Q: What surface does the binder cover? The target is a response regulator from Spirosomataceae, possibly just one domain: MTSPIHILLIDDDEDDIALFEIALRDHSFPIRLSTLTDGDEVIDYLAETPTQPDLIFLDLNMPRMHGRDVLLALKHTLTAPSRRIFVLSTSSSPEDAAFCLANGAEQFLTKPASHTLLREMLAQILDKVSN

The starting antibody Fv is: VH: QVQLQQSGAELVKPGASVKLSCKASGYDFKFTLFYWVKQRPGQGLEWIGEIFPYKGKANFNEKFKSKATLTVDKSSSTAYMQLSSLTSEDSAVYYCTRYSYESYWGQGTLVTVSA VL: DIQMTQSPASLSVSVGETVTITCRASENINGALAWYQQKQGKSPQLLVYAAIILADGVPSRFSGSGSGTQYSLKINSLQSEDFGSYYCQHSKNVPATFGGGTKLEIK

Predicted structure:
Amino acid sequence: MTSPIHILLIDDDEDDIALFEIALRDHSFPIRLSTLTDGDEVIDYLAETPTQPDLIFLDLNMPRMHGRDVLLALKHTLTAPSRRIFVLSTSSSPEDAAFCLANGAEQFLTKPASHTLLREMLAQILDKVSN
Amino acid sequence: QVQLQQSGAELVKPGASVKLSCKASGYDFKFTLFYWVKQRPGQGLEWIGEIFPYKGKANFNEKFKSKATLTVDKSSSTAYMQLSSLTSEDSAVYYCTRYSYESYWGQGTLVTVSA
Amino acid sequence: DIQMTQSPASLSVSVGETVTITCRASENINGALAWYQQKQGKSPQLLVYAAIILADGVPSRFSGSGSGTQYSLKINSLQSEDFGSYYCQHSKNVPATFGGGTKLEIK
């Protein structure tokens, strides 16, 4: 695939966004990253963007529209075969995991404690998608 | 308070159409999926279809695809279901419910189809 | 379409007993399953969502379990207010079909 992998990150924490950007650097294939810090903007963004994301990473804990509500809105808005949603959260709650997996998340991922672990986690996900 | 208030009971003749309403209050109507559900007397629940108010996209159980039409009015936070070509098999209580981890149901609307 | 097979269709039990109701999905639904209670003449009310999560305000004597195609609702120490009908529903895809229901009668 010669086109970049388009990733949409939905997270209101600028420090987490910065860590995510750094963890994506130096991959062997091109990556385009879009970010949204406000969950209630997500549906309008997806309706208006000329290029749909290949992967969506969603944080659960957002102040104005909780990530659970965003996930539900995405489940109905997206046609199931086109988009892949990964929840990336500080939570390790079995209930949060159960909710997300039941409602269209491909994986529920606890945010790693270190940049190195985050880079490795993202590399594994991206390797599977690029096949 | 989240509330779903449904329109009143309907007595209609076979072959007619009826339009049922479900007015939502106490939350953001735009991004919450609505289900419509049928229950005949003494029977179980049947899922009719869903509508997402943001763009008014509806999906249906194939059984009801030619029977039901779903619409929304975002300005009044109201969902509608029209039932067409009514027969005695359409006599039932019809519920609207919001799909969420906080599920709320309307009180139901009784439709009676009688010659 | 995913078919939901719910059993038993009815039960007659005494207060204080433990009851288990089951639902089988015709294909994997990844825990996208809810349980509802409907008392006579009332609207259904959510008990459990995502197969295992108890809805707010529901007594802890209720619990959901299961994965894949097999799911259960358990009621420990049945109370007189628990009589009524119970339904499962999947939300994996369209149509979001219900199980056939279980009528729970208290002796």

A: A mostly helical one. With each chain numbered sequentially, VH lies over target I43, D44 and the helix from R68 to H76, while VL mainly covers target E95 to A102. All structures and effects on binding here are computed, with nothing measured.

Q: Do N to G at VL position 30 and I to L at VL position 53 leave binding better or worse?

A: Far worse, by prediction. VL N30 only grazes target L101 and A102, while VL I53 rests against E95 and F99. The variant cannot be placed reliably, and neither replacement can be blamed alone.

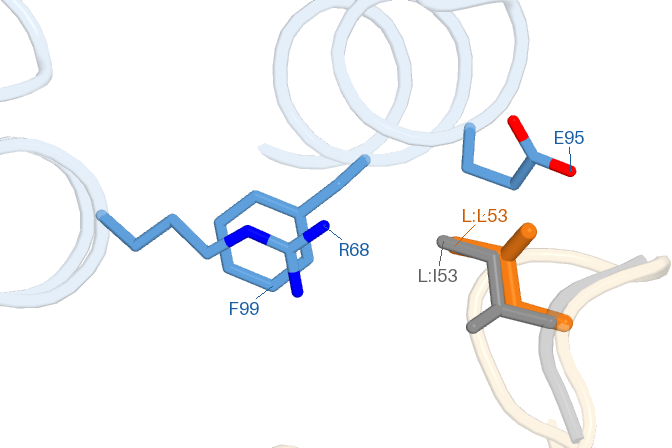
I to L at VL position 53 near target R68, E95 and F99, with the old side chain gray, the new orange and the target blue. These views use one predicted model apiece and draw its polar contacts as dashes; only those that persist from model to model count as bonds in the text.

Q: Would K to W at VH position 55, with Y to W at VL position 49, hurt binding?

A: Yes, they are predicted to hurt badly. VH K55 just brushes target A47, but framework residue VL Y49 hydrogen-bonds to R68 and lies against F99. With both tryptophans, no dependable pose emerges.

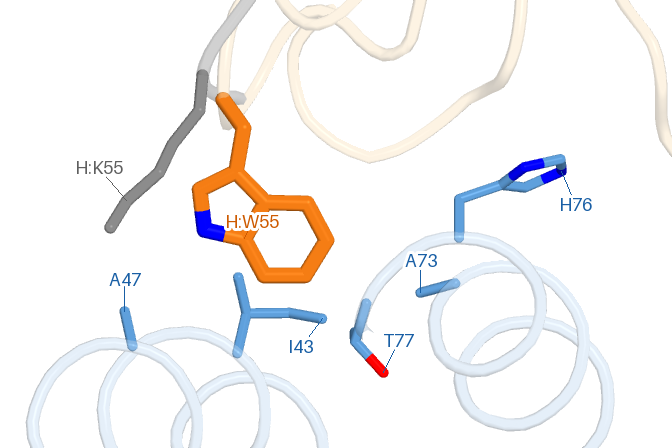
K to W at VH position 55, near target I43, A47 and T77.

Q: How does L to V at VH position 33 affect affinity?

A: Predicted affinity increases. Both side chains, in CDR-H1, touch target H76, so the contacts don't explain the gain; the shorter valine may simply fit more easily. This becomes the best design so far.

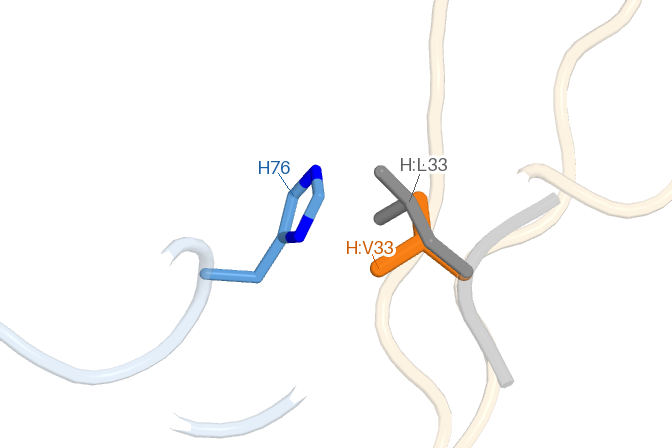
L to V at VH position 33, beside target H76.

Q: Is the target bound less tightly after Y to W at VL position 49 alone?

A: Yes, much less tightly in the prediction, with no trustworthy pose. Tryptophan is bulkier and lacks the hydroxyl, so it may not fit between target R68 and F99. This could also account for the earlier double-tryptophan result.

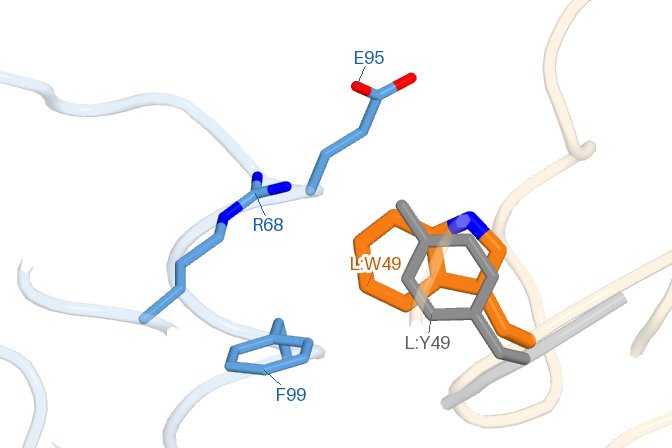
Y to W at VL position 49, near target R68, E95 and F99.

Q: Is binding better or worse with S to P at VH position 103 and G to Y at VL position 31?

A: Neither; predicted binding is about equal. VH position 103 makes no lasting contact either way. VL Y31 covers target A98, L101 and A102, where glycine hardly reaches A102. However, hydrogen bonds from VH Y101 to target D69 and VL Y49 to R68 disappear, perhaps offsetting that. Neither replacement is kept.

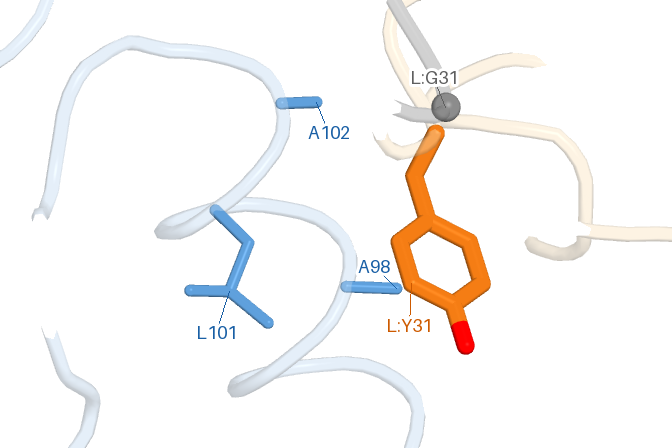
G to Y at VL position 31, beside target A98, L101 and A102.

Q: Would Y to R at VH position 54, with I to F at VL position 53, hurt?

A: Yes, a large loss is predicted. VH Y54 lies on target I43, D44 and A47 and hydrogen-bonds to D44; VL I53 meets E95 and F99. Arginine could in principle pair with D44, but this variant has no reliable pose, and either replacement may be responsible.

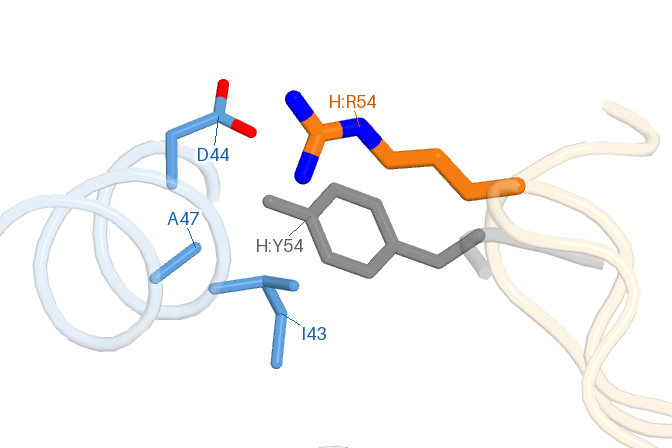
Y to R at VH position 54, overlaid on the earlier design's pose near target I43, D44 and A47.

Q: What does Y to F at VH position 99 do to affinity?

A: Computed affinity falls sharply. This CDR-H3 ring still touches target L72 and H76, but without the hydroxyl its hydrogen bonds to K75 and N103 vanish. The spot seems to need a polar group.

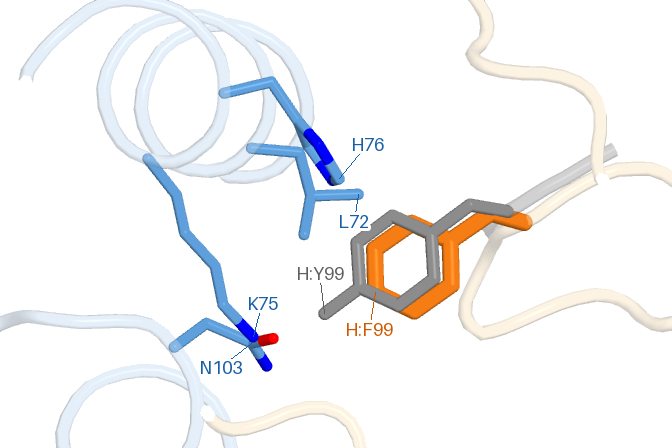
Y to F at VH position 99, among target L72, K75, H76 and N103.

Q: Is the target held less tightly after K to W at VH position 55 alone?

A: No, about equally tightly in the prediction. Tryptophan settles against target A47, T77 and L78, where lysine only skims A47. Extra contact here brings no evident benefit, and lysine stays.

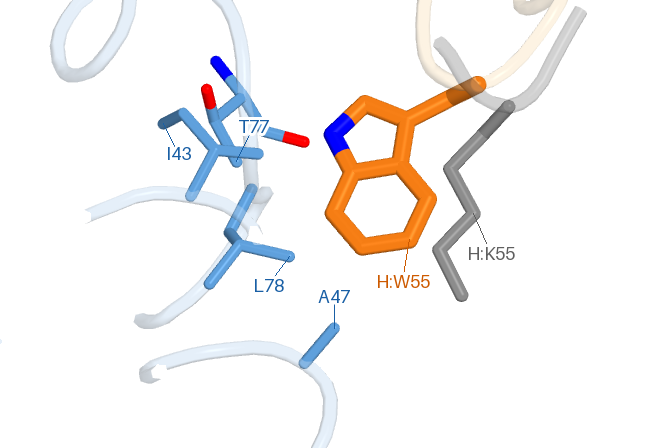
K to W at VH position 55, near target I43, A47, T77 and L78.

Q: Is binding better or worse with Y to T at VH position 101, I to V at VL position 52 and I to N at VL position 53?

A: Predicted binding is far worse. VH Y101 lies against target R68 and F99 and hydrogen-bonds to D69, while the VL isoleucines cover E95, A98 and F99. Smaller or more polar side chains may remove too much support, but with no credible pose their shares are unclear.

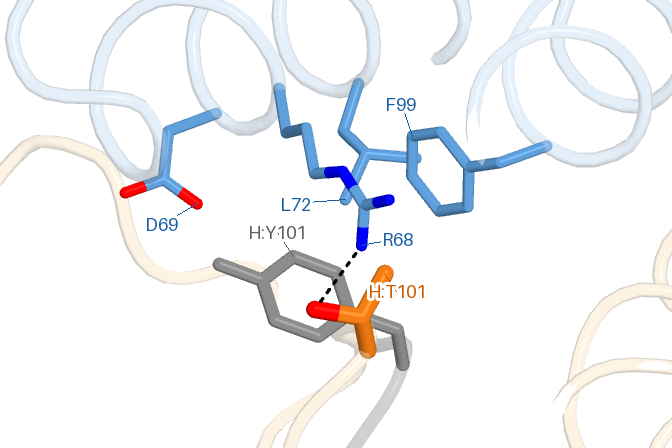
Y to T at VH position 101, near target R68, D69 and F99.

Q: Would F to W at VH position 31, with Y to E at VH position 99, hurt?

A: No, they are predicted to help. VH F31 touches target D40, I43 and M65; the larger tryptophan also reaches G39, V42 and A73. VH E99 gives up tyrosine's contacts with L72 and N103 but forms a salt bridge with K75 and a hydrogen bond to H76. Either may drive the gain, and both enter the best design so far.

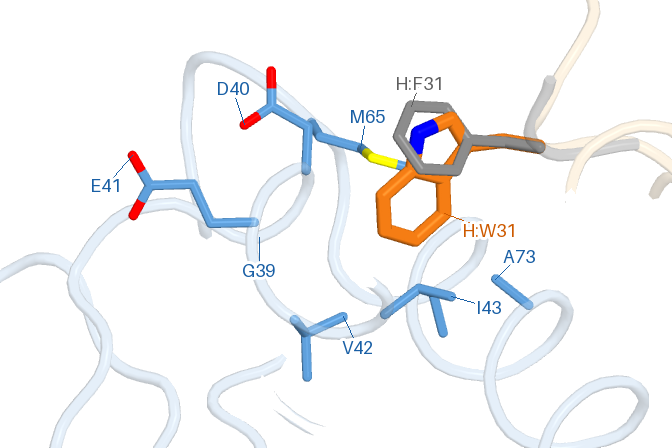
F to W at VH position 31, near target G39, D40, V42, I43, M65 and A73.

Q: How does affinity respond to F to K at VH position 29, Y to E at VH position 101 and G to Y at VL position 31?

A: Predicted affinity rises. VH F29 has no stable contact, whereas lysine pairs with target D69. VH E101 trades tyrosine's packing on R68 and F99 for a salt bridge with R68. VL Y31 again covers A98, L101 and A102. Hydrogen bonds from VL Y49 to target R68 and the VL S91 backbone to K75 are lost, yet matching charges plausibly outweigh that. All three carry forward, with the credit unresolved.

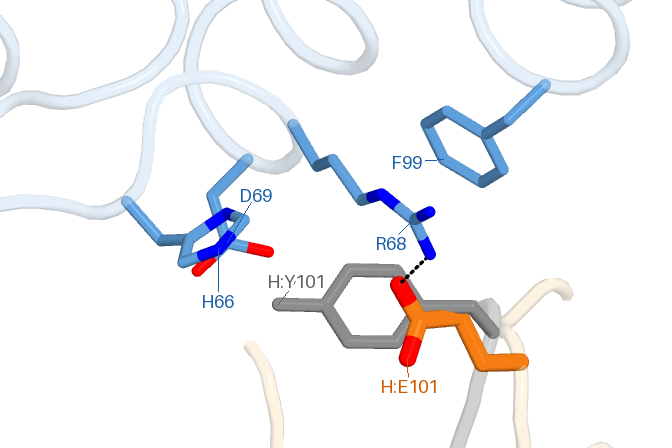
Y to E at VH position 101, near target R68, D69 and F99.

Q: Does S to D at VH position 100 loosen binding?

A: No, modelled binding is about as tight. Neither side chain keeps contact with the target, so the added charge apparently finds no partner. Serine stays.

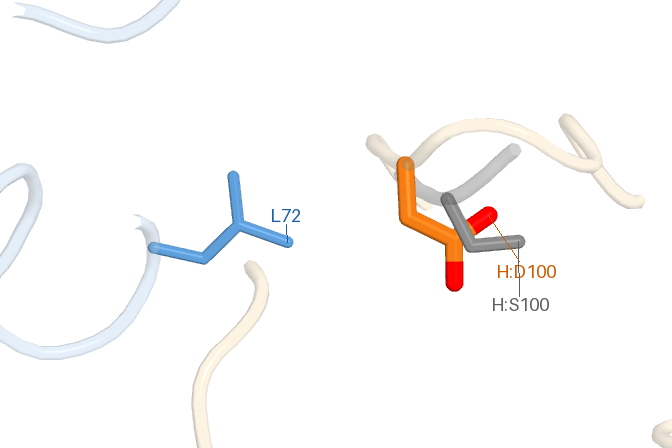
S to D at VH position 100, with target L72.

Q: With N to F at VL position 30 and A to F at VL position 32, does the Fv hold the target more firmly or less?

A: Far less firmly, according to the prediction, and no convincing pose appears. VL N30 merely skirts target L101 and A102, and VL A32 sits directly against A102. A ring may crowd that close approach, though the replacements aren't separated.

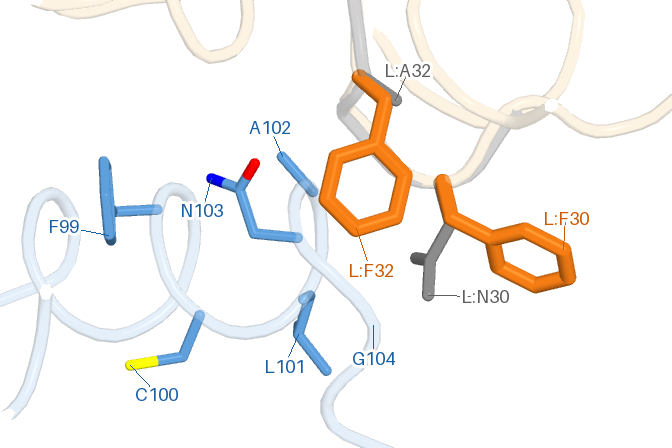
A to F at VL position 32 and N to F at VL position 30, overlaid on the earlier design's pose near target F99 to G104.

Q: Would K to L at VH position 55 hurt?

A: No, it is expected to help. Lysine grazes target I43, A47 and T77, and leucine only I43 and T77, while VH W31 gains contact with target V70. The contacts explain little; a modest nonpolar side chain may let its neighbours settle better than lysine or bulky tryptophan does. Leucine joins the best design so far.

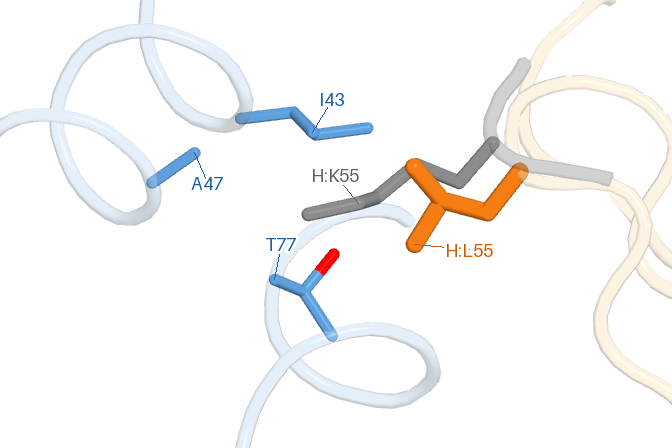
K to L at VH position 55, near target I43, A47 and T77.

Q: What is the effect on affinity of E to K at VH position 99?

A: None discernible in the prediction. The salt bridge to target K75 and hydrogen bond to H76 go, and the lysine sits near K75's like charge. VH K30 gains a hydrogen bond to the target D40 backbone, but the contacts don't fully explain the tolerance. Glutamate stays, though its salt bridge seems dispensable.

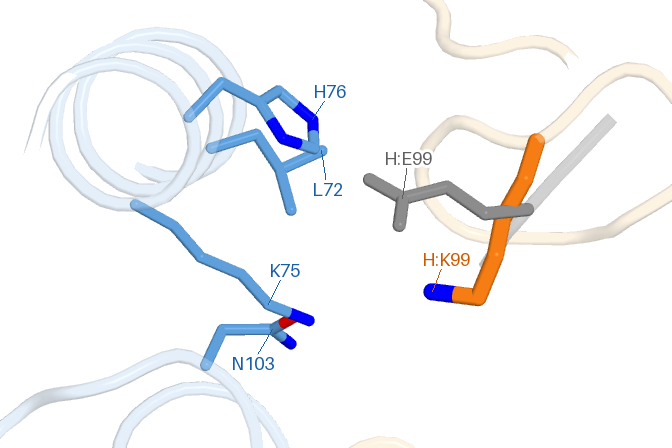
E to K at VH position 99, among target L72, K75, H76 and N103.

Q: Which design is best overall?

A: The one from the VH L55 step, which also carries VH K29, W31, V33, E99 and E101 and VL Y31. It is predicted to bind far better than the start, with a confidently modelled interface: VH: QVQLQQSGAELVKPGASVKLSCKASGYDKKWTVFYWVKQRPGQGLEWIGEIFPYLGKANFNEKFKSKATLTVDKSSSTAYMQLSSLTSEDSAVYYCTRESEESYWGQGTLVTVSA VL: DIQMTQSPASLSVSVGETVTITCRASENINYALAWYQQKQGKSPQLLVYAAIILADGVPSRFSGSGSGTQYSLKINSLQSEDFGSYYCQHSKNVPATFGGGTKLEIK

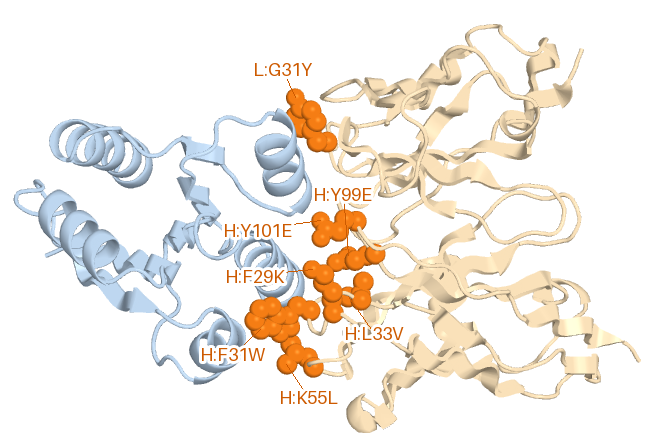
The final complex, target pale blue and binder pale orange, with side chains that differ from the start as orange spheres.

Q: What does this target want from a binder?

A: The predictions favor aromatic packing around target I43, from VH W31, F52 and Y54, the last also hydrogen-bonding to D44. They favor valine at VH position 33 and leucine at 55. Complementary charges accompany this packing: VH K29 with target D69, VH K30 with D40, and VH E101 with R68. VH position 99, facing target K75 and H76, appears to need polarity more than a particular charge.

Across target P94 to A102, the favored design uses tyrosines at VL positions 31 and 49, alanines at 32 and 50, and isoleucines at 52 and 53. The clearest things to avoid are phenylalanine at VH position 99 and tryptophan at VL position 49. Replacing VH Y54 or VL N30, A32, I52 or I53 also looks risky, though that evidence comes only from combined replacements.